Mutating an antibody Fv against a bacterial DUF192 domain-containing protein

The target is a bacterial DUF192 domain-containing protein: MVLEPEGAPPVEVRVEVADTPAARQRGLMFRRHMPRDAGMLFIFPRAEPRSFWMRNTFLALDILFIGADRRVVGVVEHASPLTDDSRAVEADSQYVLEVHAGFARTHSLSTGTPVRFTGLPEE

The starting heavy chain (HC) and light chain (LC), each numbered sequentially, are: VH: QVQLKESGPGLVAPSQSLSITCTVSGFSLTDYAVNWIRQPPGKGLEWLGMIFDPELISYNSALKSRLSITKDNSKSQVFLKMNSLQTDDTARYYCARLRGASVADRDFAYWGQGTLVTVSA VL: DIQMTQTTSSLSASLGDRVTISCRASHDVIKFLNWYQQKPDGTLKLLIYYASRLHSGVPSRFSGSGSGTDYSLTISNLEQEDVATYFCQQGFGRTVTFGGGTKLEIK

Folding the sequences together gives this model.
Amino acid sequence: MVLEPEGAPPVEVRVEVADTPAARQRGLMFRRHMPRDAGMLFIFPRAEPRSFWMRNTFLALDILFIGADRRVVGVVEHASPLTDDSRAVEADSQYVLEVHAGFARTHSLSTGTPVRFTGLPEE
Amino acid sequence: QVQLKESGPGLVAPSQSLSITCTVSGFSLTDYAVNWIRQPPGKGLEWLGMIFDPELISYNSALKSRLSITKDNSKSQVFLKMNSLQTDDTARYYCARLRGASVADRDFAYWGQGTLVTVSA
Amino acid sequence: DIQMTQTTSSLSASLGDRVTISCRASHDVIKFLNWYQQKPDGTLKLLIYYASRLHSGVPSRFSGSGSGTDYSLTISNLEQEDVATYFCQQGFGRTVTFGGGTKLEIK
Repeated sequence: MVLEPEGAPPVEVRVEVADTPAARQRGLMFRRHMPRDAGMLFIFPRAEPRSFWMRNTFLALDILFIGADRRVVGVVEHASPLTDDSRAVEADSQYVLEVHAGFARTHSLSTGTPVRFTGLPEE
Repeated sequence: QVQLKESGPGLVAPSQSLSITCTVSGFSLTDYAVNWIRQPPGKGLEWLGMIFDPELISYNSALKSRLSITKDNSKSQVFLKMNSLQTDDTARYYCARLRGASVADRDFAYWGQGTLVTVSA
Repeated sequence: DIQMTQTTSSLSASLGDRVTISCRASHDVIKFLNWYQQKPDGTLKLLIYYASRLHSGVPSRFSGSGSGTDYSLTISNLEQEDVATYFCQQGFGRTVTFGGGTKLEIK
């Protein structure tokens, strides 16, 4: 997938897709390693308010919430490993991208950033 | 149609164990978590815990040492066990399912009718 | 844990009235706040989720509002079938917690 921040170079992320209830619930749990340019894309059937947690998650993550219009609607930075505290934004999302903590700041990814899904089964 | 139904012992003596079964239909236990909530007579609702799979179980921290939640996906059944019962464990016990499949979305759209459990000598 | 407070435990109103039930959270729940109706027979039903969204099949005379720590349920044009106890519940914190309930009676 590609994110296109205003005033910064486009960013390509190699995503593993979670598009079933079981896959979305599992997420990145128990993962000890992920390449710096990789992430997980959660795909939901509808745009809704969503919260995420870091239960059983060893990697520190940034969580990007993406609306049905394929634009970032909010970013939660530096979600700490192994924490059950909910992370959410006050906007509906149909897609959620989990990447390494610090990724969003490094690439200037913020609310309004357009997203394109490339080479995915659901594009 | 999504349905949940609790079945339990009705009356249990103090210090014994409680076992309640939630039988579900209209959805798969592989896709949706089931939650347990209780209500003592004349009182409010207390969340007890939930199960999605054996590696994803949550318990109310105050009751965790006495609770065990398990399930059998093939029988469409979820089991609540509570040890060391006391009279203040008398309550109506409900099983419930979330509106959506994510356990983080904690809006209980589907409820069983509840089963009364009385703990009395 | 996030504590949920419904300061009004009991409320009496007349048919056709508009009633408002209040709920306060000890911490910001950022609209992850739900409302339930419990009939006298113990049957529970989701009315409102995410502070203001009407659940499928719920009459439009029910509405929810609020943000942060302060939320409310409004029932307009009160009907006899609305005799029930109403619970708020937060779904944002680590554990699920419910308000103490507000019992609605018809005069």

All structures and binding outcomes here are computational predictions, and none comes from an assay.

What HC E55P does to predicted binding, relative to the starting sequence, is reduce it. In CDR-H2, the glutamate forms a salt bridge with target R26, packs on target F30 and makes a backbone hydrogen bond with target N56. Proline, uncharged and rigid, keeps none of these, and neighboring HC L56 loses packing too.

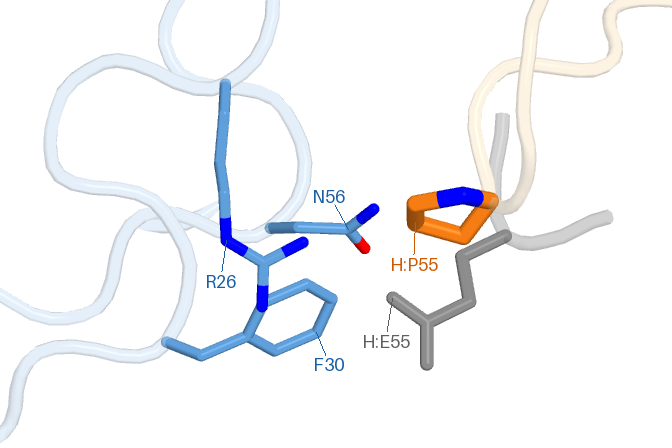
HC E55P beside target R26, F30 and N56, with the old side chain gray, the new one orange and target residues blue. Here and below, any dashes link polar atoms that lie close in one sampled model; the text follows the consensus of the predictions, so the two can differ.

For HC R106F with LC K31H, the predicted change is a large decrease in binding. HC R106 only grazes target W53 and S86, while LC K31 pairs with target E90. The design has no reliable modelled pose, so its contacts cannot explain the loss.

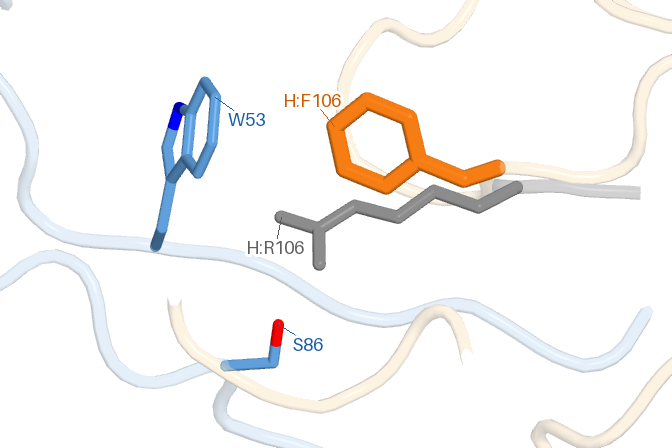
HC R106F with target W53 and S86.

The HC R106H substitution is about neutral for predicted affinity. Histidine makes no lasting target contact, but the arginine has little to lose, suggesting that this CDR-H3 position is peripheral. The parent sequence stays unchanged.

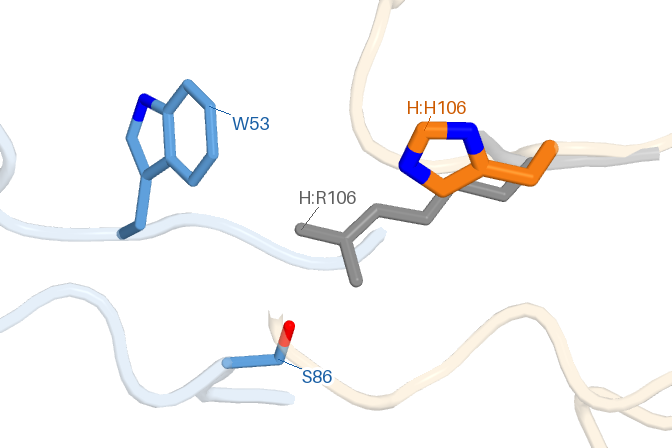
HC R106H with target W53 and S86.

HC F52Y with HC L56I yields a binder predicted to grip the target more firmly. Tyrosine packs on target Q25 as phenylalanine does. Isoleucine keeps leucine's hydrophobic contact with target M29 and W53 but leaves target Q25 and R55. Nearby, HC D53 gains a salt bridge with target R26, which may help. Neither mutation can be credited alone, and both enter the parent sequence.

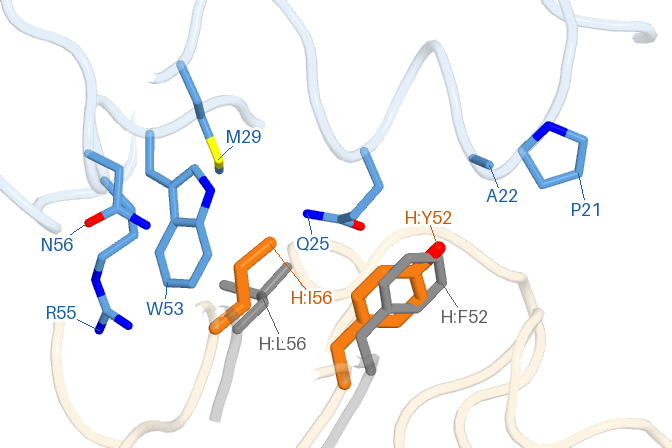
HC L56I and F52Y with target Q25, M29, W53 and R55.

The effect of LC Y50I with LC G93V on predicted binding is negative. Isoleucine still packs on target P49, and valine merely brushes target D85. However, LC I30 loses target A88 and LC F32 loses target P49. A looser light-chain fit may outweigh the contacts gained by the heavy chain.

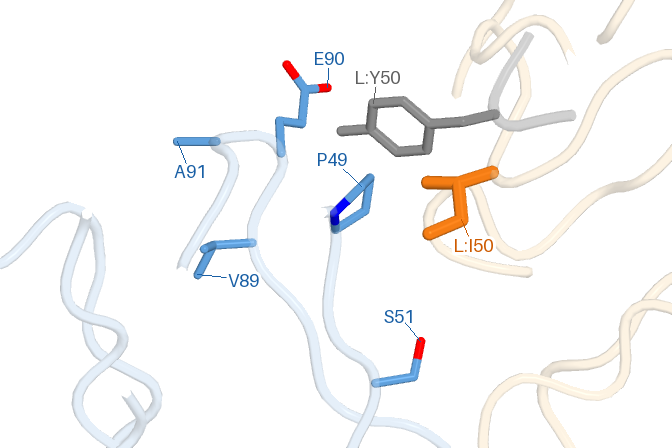
LC Y50I with target P49, S51 and E90.

What HC I56Q with HC S58G does to predicted binding is reduce it sharply. Glutamine hydrogen-bonds to target Q25 but gives up packing on target W53. Glycine lacks serine's hydroxyl, and the hydrogen bonds from both HC S58 and the HC I57 backbone to target R55 disappear. The new polar contact seems a poor exchange.

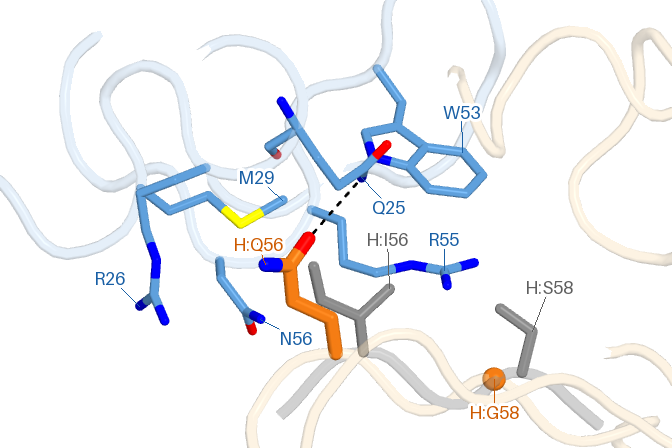
HC I56Q and S58G with target Q25, M29, W53 and R55.

With HC Y52V and LC R94G, predicted binding falls steeply. Valine still reaches target Q25, but glycine gives up arginine's packing on target D84. Backbone hydrogen bonds from HC I57 to target R55 and from HC V103 to target Q25 also vanish, so shrinking these side chains may unsettle neighboring loops.

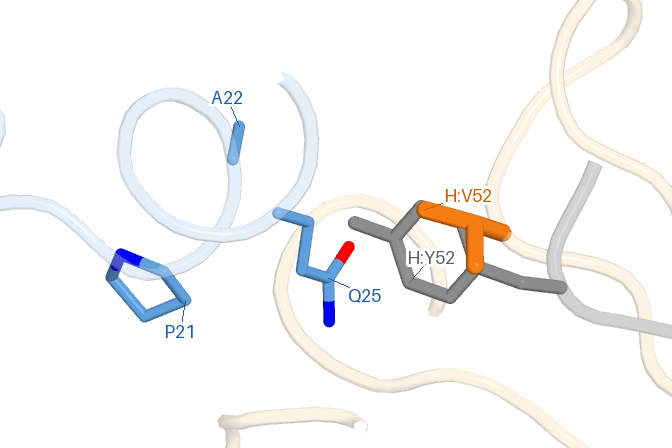
HC Y52V with target P21, A22 and Q25.

The HC S58D substitution reduces predicted affinity. Aspartate turns serine's hydrogen bond with target R55 into a salt bridge, but HC I57 loses its backbone bond to that arginine. A complementary charge apparently does not guarantee a better fit.

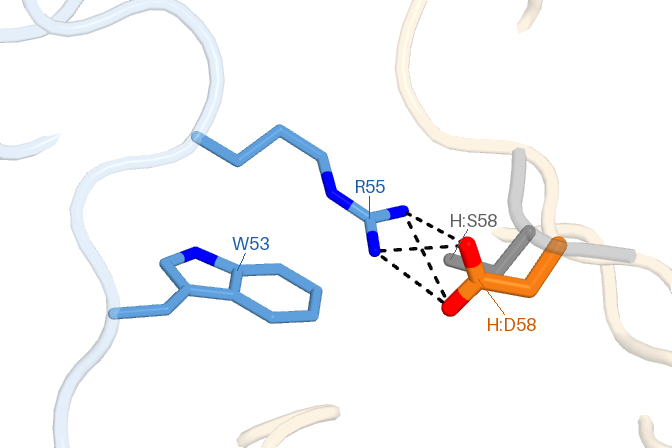
HC S58D with target W53 and R55.

HC V103N with HC R106F yields a binder expected to grip far less firmly. Asparagine retains the backbone bond to target Q25 but trades target W53 for target F52. The new phenylalanine packs on target W53, while HC I56 loses that contact and HC I57 its bond to target R55. This rearrangement may be costly, though neither mutation is isolated.

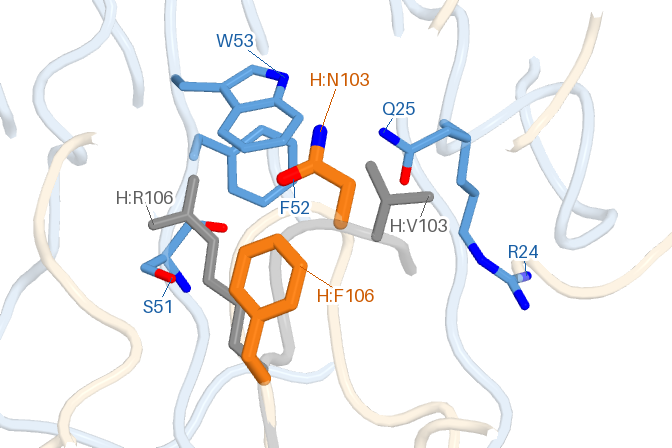
HC V103N and R106F with target Q25, F52 and W53, the old binder laid onto the new pose.

The effect of LC K31S with LC R53I on predicted binding is strongly negative. LC K31 now scarcely touches target E90, whereas LC R53 packs on target P49 and pairs with target D92. Removing positive charge near these acidic residues could hurt, but the new pose is too uncertain to confirm it.

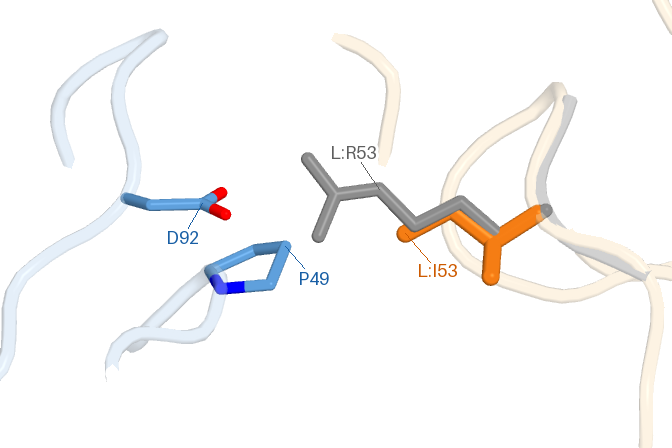
LC R53I with target P49 and D92, the variant laid onto the earlier design's pose.

What HC S58D with HC R99I does to predicted binding is greatly reduce it. Aspartate again pairs with target R55, while isoleucine cannot replace arginine's salt bridge with target E48. HC S58D alone costs less, which suggests that this CDR-H3 charge matters.

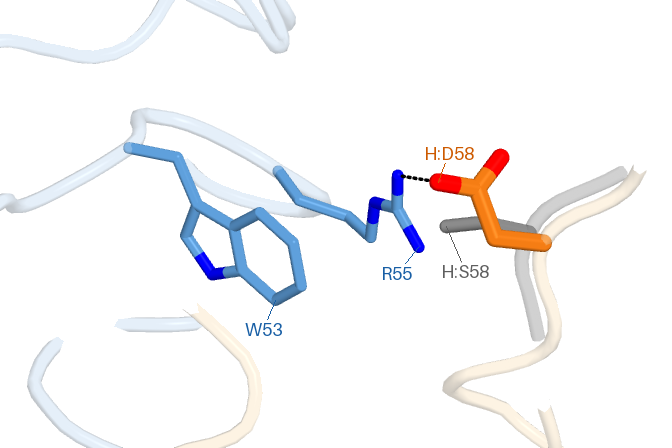
HC S58D with target W53 and R55.

For HC S102W with LC T95P, the predicted change is an increase in binding. Serine hardly reaches target Q25, but tryptophan packs on target R24, Q25, F42, F44 and F52 and hydrogen-bonds to the backbone of target S51. Its large ring suits this partly aromatic patch. LC position 95 has no stable target contact before or after, so tryptophan is the likelier cause, though it is not tested alone. Both mutations join the parent sequence.

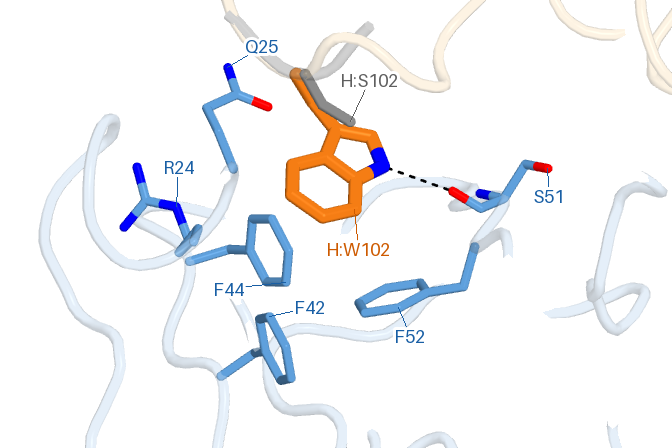
HC S102W with target R24, Q25, F42, F44, S51 and F52.

The HC R99K substitution leaves predicted affinity essentially unchanged. Lysine preserves the salt bridge with target E48, suggesting that either positive side chain serves. The parent sequence keeps arginine.

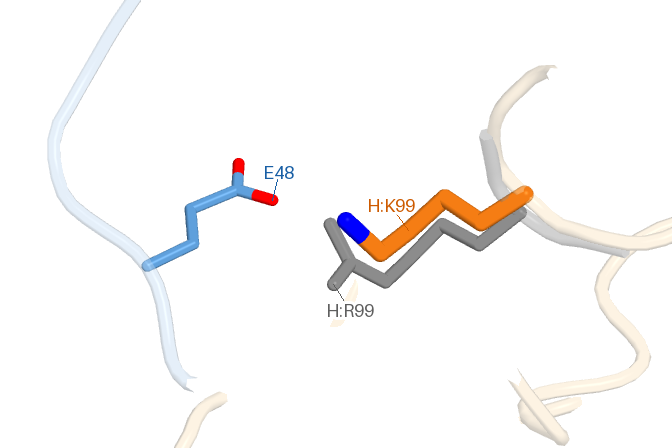
HC R99K with target E48.

HC A104R yields a binder predicted to hold the target more tightly. Alanine makes only glancing contact with target S51. The long, polar arginine packs on target S51 and W53 and hydrogen-bonds to target S51 and S86, while LC R94 gains a salt bridge with target D85. These gains appear to outweigh some lost packing nearby, and the design becomes the parent sequence.

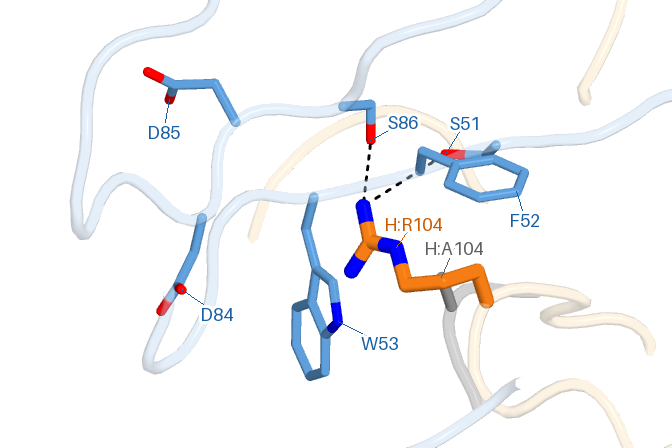
HC A104R with target S51, W53, D85 and S86.

The effect of HC I57F with HC R104F on predicted binding is negative. HC F57 keeps the backbone bond to target R55, but HC S58 loses its own hydrogen bond there. HC F104 packs on target S51, F52 and W53 without arginine's hydrogen bonds, and the LC R94 salt bridge disappears. Aromatic bulk seems not to replace these polar contacts.

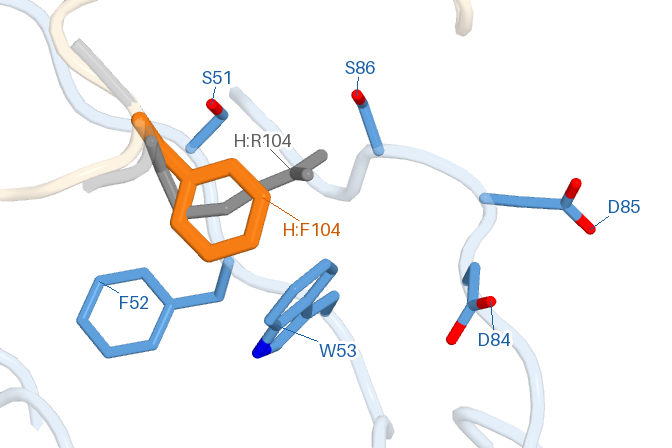
HC R104F with target S51, F52, W53 and S86.

What HC D31N with LC I30V does to predicted binding is essentially nothing. Asparagine, like aspartate, only skims target P21. The shorter valine loses target A88 but still packs on target E90. Both edge positions seem to tolerate conservative mutations, and neither change is kept.

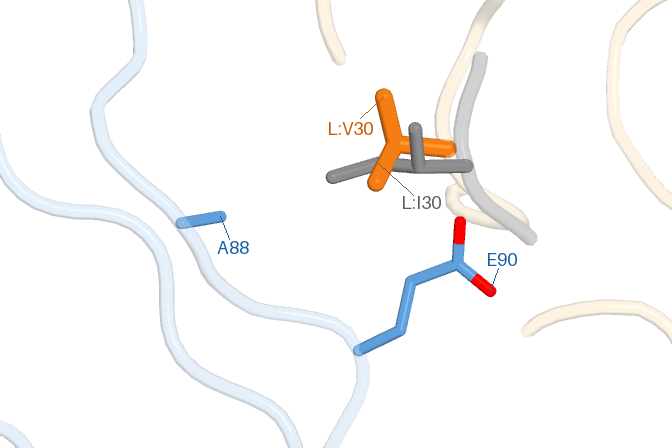
LC I30V with target A88 and E90.

The best design carries HC F52Y, L56I, S102W and A104R with LC T95P. It has a confidently modelled interface and is predicted to bind far better than the start: VH: QVQLKESGPGLVAPSQSLSITCTVSGFSLTDYAVNWIRQPPGKGLEWLGMIYDPEIISYNSALKSRLSITKDNSKSQVFLKMNSLQTDDTARYYCARLRGAWVRDRDFAYWGQGTLVTVSA VL: DIQMTQTTSSLSASLGDRVTISCRASHDVIKFLNWYQQKPDGTLKLLIYYASRLHSGVPSRFSGSGSGTDYSLTISNLEQEDVATYFCQQGFGRPVTFGGGTKLEIK

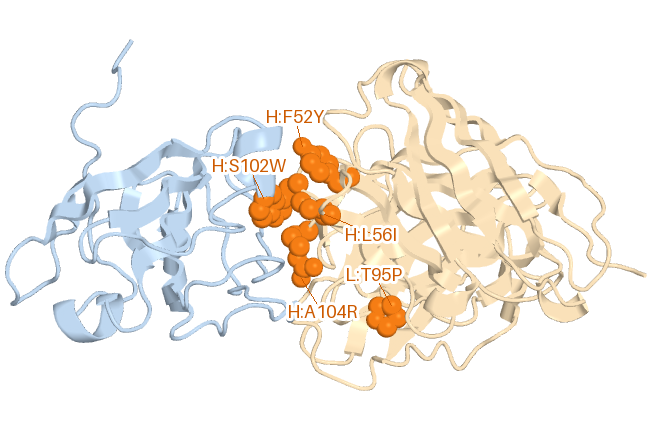
The final complex, with the target pale blue, the binder pale orange and side chains that differ from the start as orange spheres.

Against this target, the predictions favor a CDR-H3 with a large aromatic at HC 102 facing target F44 and F52, a long hydrogen-bond donor at HC 104 reaching target S51 and S86, and a positive charge at HC 99 for target E48. In CDR-H2, they favor glutamate at HC 55, a hydrophobic side chain at HC 56 against target M29 and W53, and serine at HC 58, with the HC I57 backbone bond to target R55 intact.

On weaker evidence from paired mutations, they favor keeping tyrosine at HC 52 and LC 50, valine at HC 103, and arginine at LC 53 and LC 94 near target D92 and D85. They disfavor proline at HC 55, aspartate at HC 58 and, less certainly, phenylalanine at HC 106 or removal of the positive charges that face the target's acidic residues.